# Antibody edits against acylphosphatase

The target is acylphosphatase from Corynebacterium glutamicum: MEKVRLTAFVHGHVQGVGFRWWTTSQARELKLAGSASNLSDGRVCVVAEGPQTQCEELLRRLKENPSSYRRPGHVDTVIEQWGEPRDVEGFVER

The starting antibody Fv, with VH and VL each numbered sequentially: VH: EVQLVQSGAEVKKPGSSVKVSCKASGYTFSYSFISWVRQAPGQGLEWMGEIFSDIGVAYYAQKFQGRVTITADESTSTAYMELSSLRSEDTAVYYCARTGDDDRPSTYWGQGTLVTVSS VL: NFMLTQPHSVSESPGKTVTISCTRSSGSIGSSAVQWYQQRPGSAPTTVIYRDSDRSSGVPDRFSGSIDSSSNSASLTISGLKTEDEADYYCQSLDSSTAYGVFGGGTKLTVL

All structures and outcomes here are computed predictions, and none has been tested by experiment.

## Mutant 1

Problem: Is VH F33L predicted to be affinity-enhancing, affinity-reducing or affinity-neutral?

Solution: Affinity-neutral in the prediction, so the starting design remains the baseline. In CDR-H1, phenylalanine rests against target F9, L39 and R43. Leucine loses R43 but keeps the hydrophobic partners, which suggests that a nonpolar side chain can serve here without an aromatic ring.

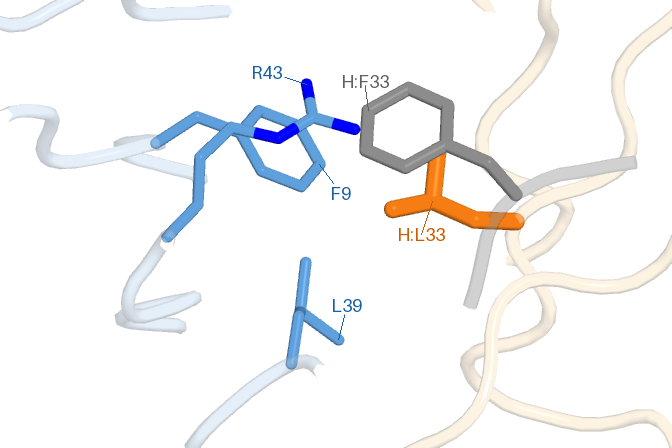
VH F33L, with the old side chain in gray, the new one in orange and target F9, L39 and R43 in blue. Each close-up shows one of several predicted models, with close polar atoms joined by dashes; the text goes by what most predictions agree on, which may be fewer bonds.

## Mutant 2

Problem: Where does VH D102Q stand relative to the baseline in predicted binding?

Solution: Far behind, and the edit is dropped. The CDR-H3 aspartate forms a salt bridge with target R20 and touches target N38. Glutamine hydrogen-bonds to N38 and reaches target R94, but has no charge to offer R20. The new contacts apparently cannot replace the ion pair.

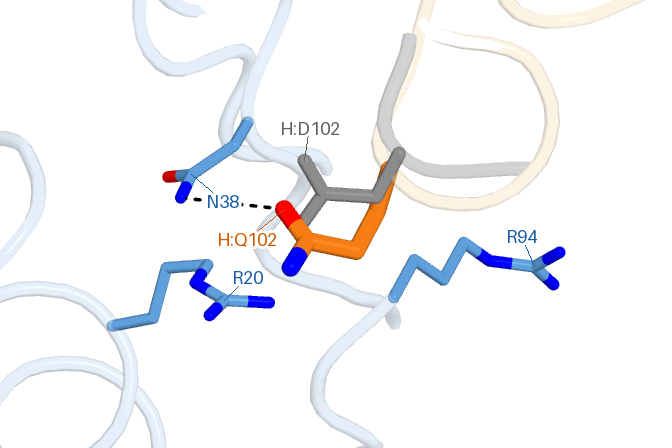
VH D102Q with target R20, N38 and R94.

## Mutant 3

Problem: If VL L94Y is introduced, does predicted binding go down?

Solution: Yes, it drops, so leucine stays. This CDR-L3 residue lies against target H11 and R43. Tyrosine hydrogen-bonds to R43 and meets target D41, but leaves H11, as does nearby VL S96. Uncovering that histidine may cost more than the new bond returns.

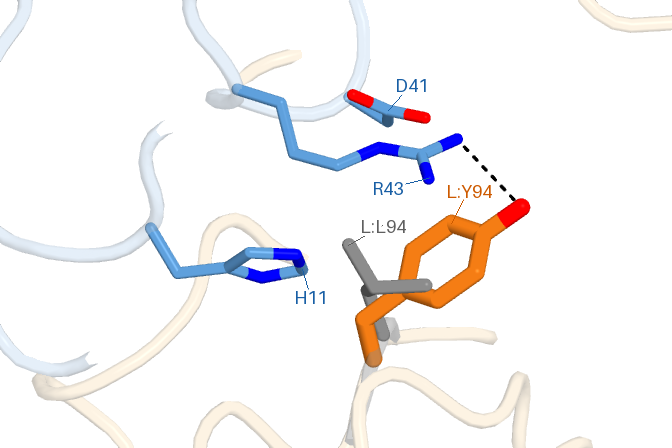
VL L94Y with target H11, D41 and R43.

## Mutant 4

Problem: Could VH S53L boost binding to the target?

Solution: Yes, a slight boost is predicted, and this mutant becomes the baseline. Neither side chain at this CDR-H2 position makes a lasting target contact. Next door, VH D54 gains a salt bridge with target R86, while VH I55 loses target F9. Any benefit is probably indirect, through the way the loop sits.

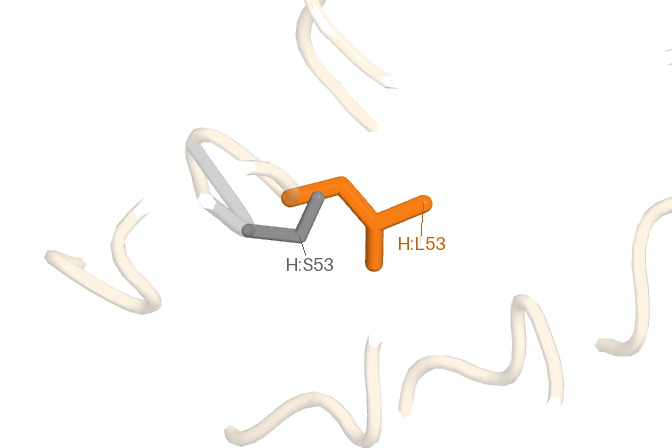
VH S53L, with no target residue near enough to show.

## Mutant 5

Problem: Categorise the predicted effect of VH I55S on affinity: enhancing, reducing or neutral?

Solution: Neutral, and the baseline is unchanged. In CDR-H2, isoleucine leans on target strand residues T7 and Q81. Serine gives up that packing and hydrogen-bonds to Q81 instead, seemingly an even trade on this polar patch.

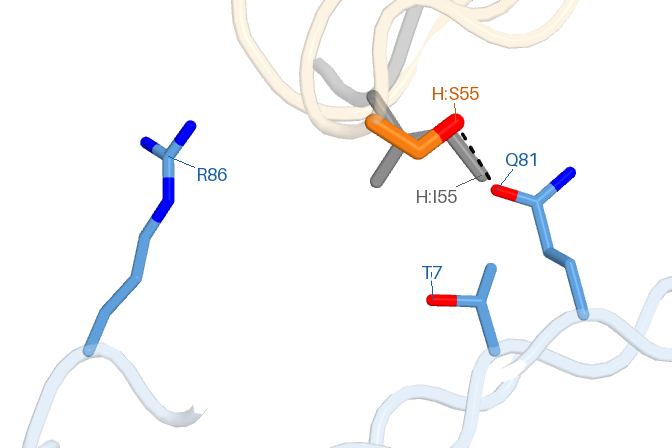
VH I55S with target T7, Q81 and R86.

## Mutant 6

Problem: How does VH S106G compare with the baseline in modelled binding?

Solution: It comes out ahead and is carried forward. The CDR-H3 serine has no stable target contact, whereas glycine makes a backbone hydrogen bond to target S40, replacing the one from VH P105. VL A33 also parts from target D41. Glycine's backbone freedom may let the loop settle around S40 with less strain.

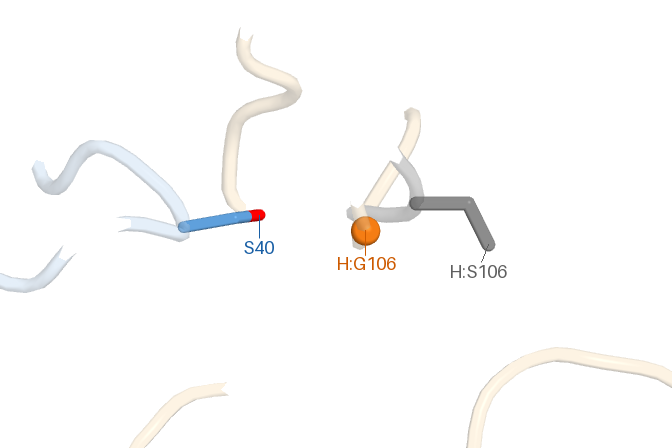
VH S106G with target S40.

## Mutant 7

Problem: Does introducing VL G30H lower predicted binding?

Solution: No, it holds steady, and the edit is not kept. Neither glycine nor histidine engages the target consistently from this CDR-L1 position, so the added ring probably has little to act on. VL S96 loses a backbone hydrogen bond to target T77 at no evident cost.

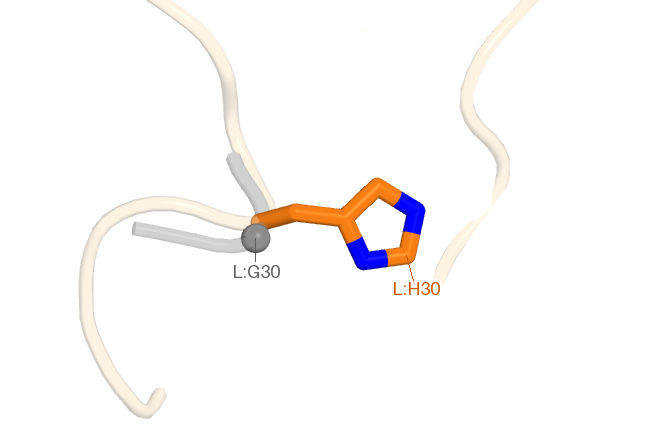
VL G30H, with no target residue within drawing range.

## Mutant 8

Problem: Could VH V57A strengthen binding?

Solution: No, it is predicted to weaken it, so valine stays. Both residues touch target Q81 from CDR-H2, and VL R51 even gains a contact with target G42, so the contacts do not explain the decline. Alanine may simply bury less surface.

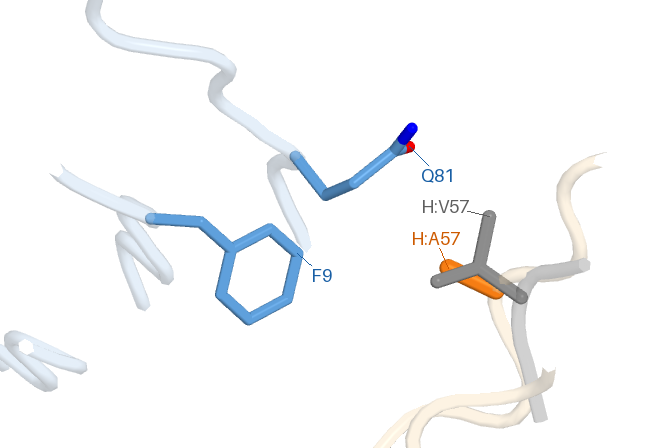
VH V57A with target F9 and Q81.

## Mutant 9

Problem: Is VL S31L expected to enhance affinity, reduce it or leave it alone?

Solution: A reduction is predicted, and the baseline stands. The CDR-L1 serine only grazes target G12 and D76, and leucine likewise just brushes target G12, H13 and H74. VL S96 gains a hydrogen bond to D76, but VH F29, Y31 and D102 lose packing against target R94, V47 and N38, respectively. Bulk at this edge may shift the antibody's overall fit.

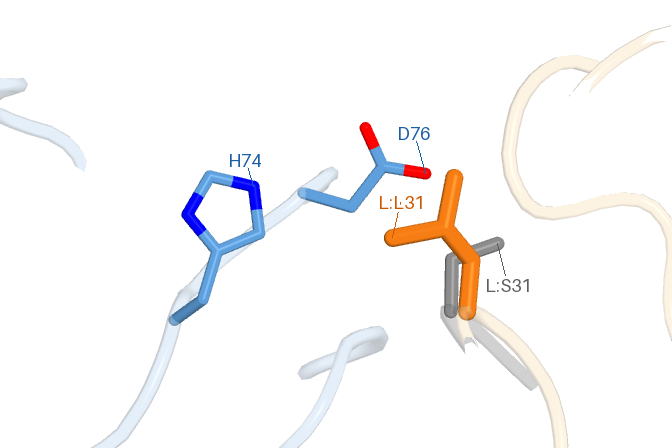
VL S31L with target H74 and D76.

## Mutant 10

Problem: Where does VH G100V fall against the baseline in computed binding?

Solution: Far behind, so glycine is retained. Both residues hydrogen-bond to target S40 through the CDR-H3 backbone. Contacts are added nearby, but farther off VH Y31 loses its hydrogen bond to target R5, VH Y59 leaves target F9 and VH F29 leaves target R94. A branched side chain plausibly crowds the loop and disturbs the wider interface.

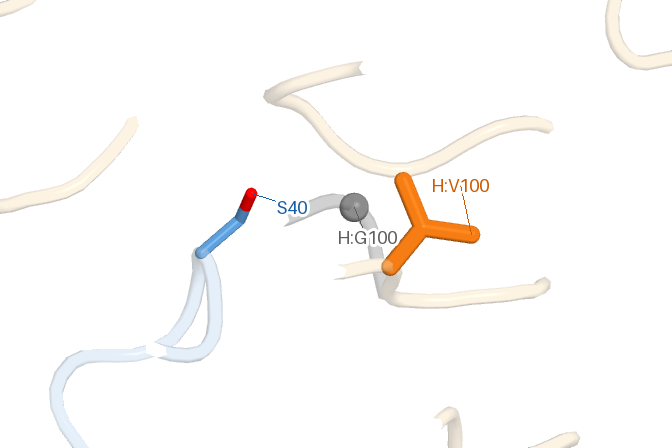
VH G100V with target S40.

## Mutant 11

Problem: With VH Y59H in place, does predicted binding fall?

Solution: Yes, it falls, and the edit is set aside. The CDR-H2 tyrosine covers target F9 and I79 and hydrogen-bonds to target Q81. Histidine sustains none of these contacts, probably because it is too short and polar to span the hydrophobic patch and reach the amide beside it.

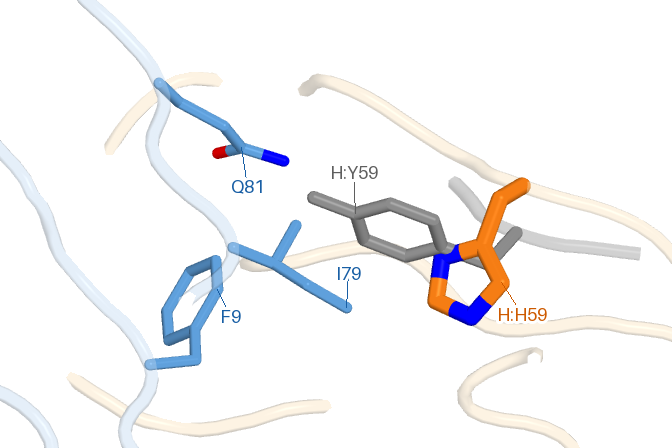
VH Y59H with target F9, I79 and Q81.

## Mutant 12

Problem: Might VH F29Q improve binding?

Solution: No, binding is predicted to stay level, and phenylalanine remains. Its ring lies against target R94 from CDR-H1, while glutamine only skims that arginine. With no other contacts changing, this packing appears to contribute little.

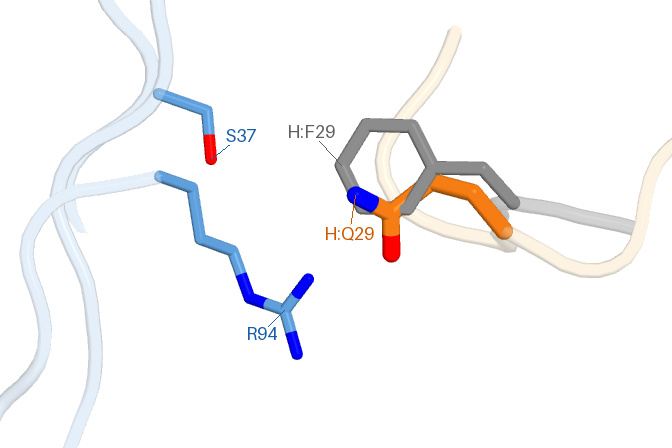
VH F29Q with target S37 and R94.

## Mutant 13

Problem: Classify VL A99Q by its predicted effect: affinity-enhancing, affinity-reducing or affinity-neutral?

Solution: Affinity-enhancing in the model, and it joins the baseline. From CDR-L3, alanine scarcely reaches target H11 and I79. Glutamine fits against target F9, H11 and I79 and hydrogen-bonds to H11 and target R43. Its length seems to fill unused space over the strands while its amide finds polar partners.

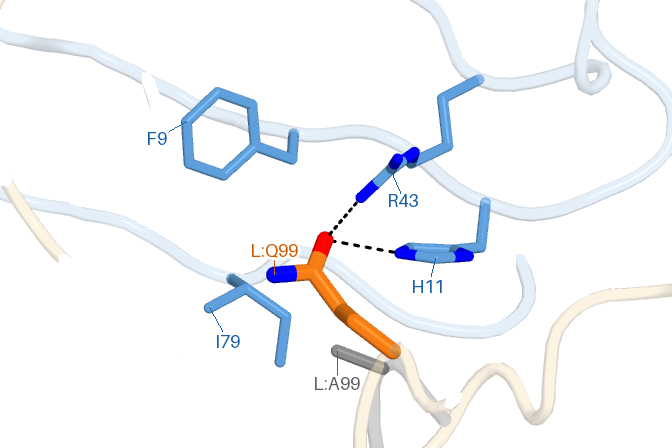
VL A99Q with target F9, H11, R43 and I79.

## Mutant 14

Problem: In predicted binding, is VH T99V ahead of, behind or level with the baseline?

Solution: Level, so threonine is kept. This CDR-H3 residue touches target D41, and valine does the same while adding target S40. The two have similar branched shapes, suggesting that fit matters more here than the hydroxyl.

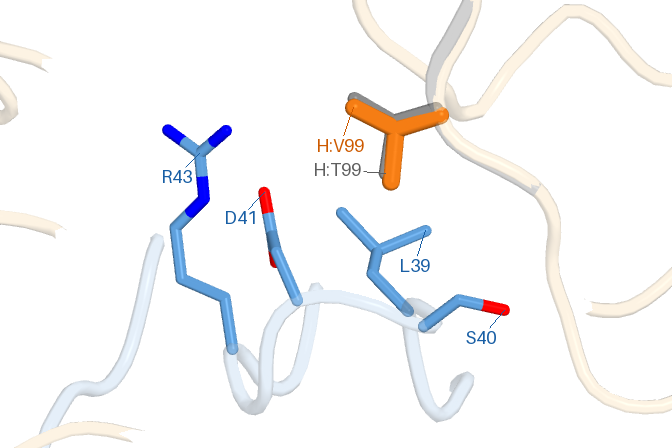
VH T99V with target L39, S40, D41 and R43.

## Mutant 15

Problem: If VL Q99G is introduced, does modelled binding decrease?

Solution: Yes, it decreases, and glutamine stays. Glycine loses the hydrogen bonds to target H11 and R43 and the packing against target F9, leaving only faint contact with target H11, R43 and I79. VL L94 returns to H11, apparently without making up the loss. Like alanine, glycine seems too small for this CDR-L3 site.

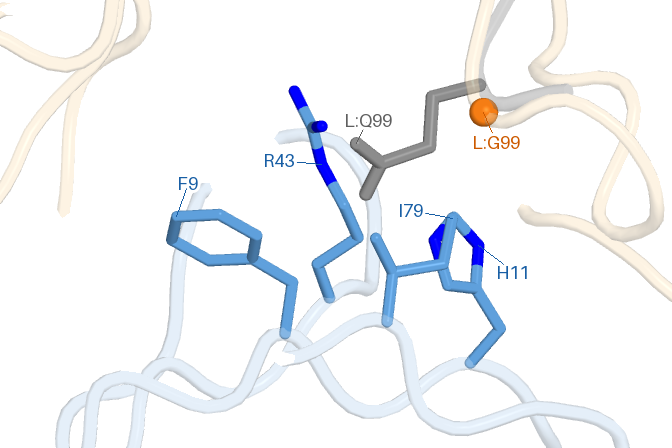
VL Q99G with target F9, H11, R43 and I79.

## Mutant 16

Problem: Could VL L94Y boost binding on the present baseline?

Solution: No, predicted binding stays about level, and the edit is not adopted. Leucine now touches target D41 and R43. Tyrosine keeps both and hydrogen-bonds to R43, while VL Q99 loses its own bond to that arginine. Unlike in mutant 3, leucine has no contact with target H11 to forfeit, and VL Q99 covers that histidine, which may explain why the penalty disappears.

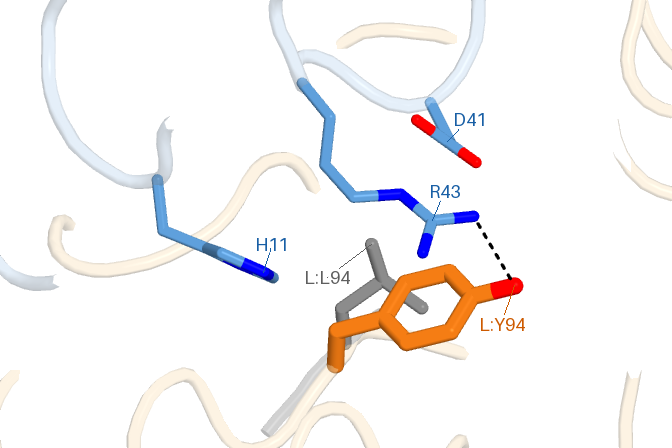
VL L94Y with target H11, D41 and R43.

## What the target asks of a binder

The best design carries VH S53L + VH S106G + VL A99Q. It is predicted to bind far better than the start, and its interface is modelled with confidence.

Its sequence is: VH: EVQLVQSGAEVKKPGSSVKVSCKASGYTFSYSFISWVRQAPGQGLEWMGEIFLDIGVAYYAQKFQGRVTITADESTSTAYMELSSLRSEDTAVYYCARTGDDDRPGTYWGQGTLVTVSS VL: NFMLTQPHSVSESPGKTVTISCTRSSGSIGSSAVQWYQQRPGSAPTTVIYRDSDRSSGVPDRFSGSIDSSSNSASLTISGLKTEDEADYYCQSLDSSTQYGVFGGGTKLTVL

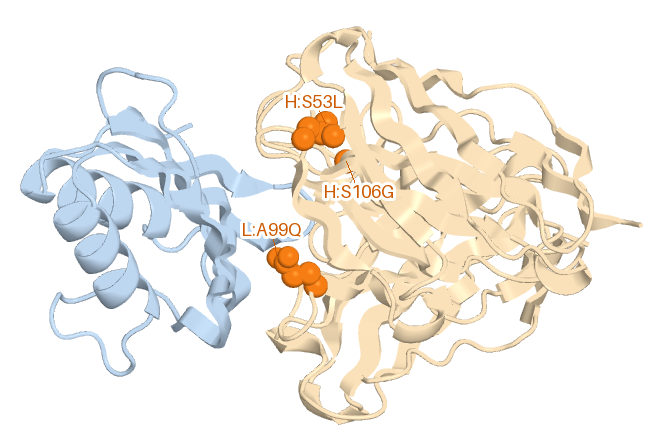
The whole final complex, with the target in pale blue, the binder in pale orange and side chains that differ from the start as orange spheres.

The predictions favor acidic side chains facing the target's arginines. The clearest case is VH D102 with target R20. VH E50 pairs with target R43, VH D54 with target R5 and R86, and VH E74 with R86, although no edit tests these positions.

Around target S40, the models favor backbone hydrogen bonds from glycines at VH 100 and 106. Over the strand surface formed by target F9, H11, I79 and Q81, they favor side chains that both pack and hydrogen-bond: tyrosine at VH 59 and glutamine at VL 99, supported by valine at VH 57. Leucine at VH 53 helps slightly, probably indirectly.

The substitutions tried at VH 29, 33, 55 and 99 and at VL 30 make little predicted difference, and tyrosine at VL 94 is at best level with leucine. The predictions argue most strongly against removing the charge at VH 102 or putting valine at VH 100. They also disfavor shrinking VH 57, VH 59 or VL 99, and placing a bulky leucine at VL 31.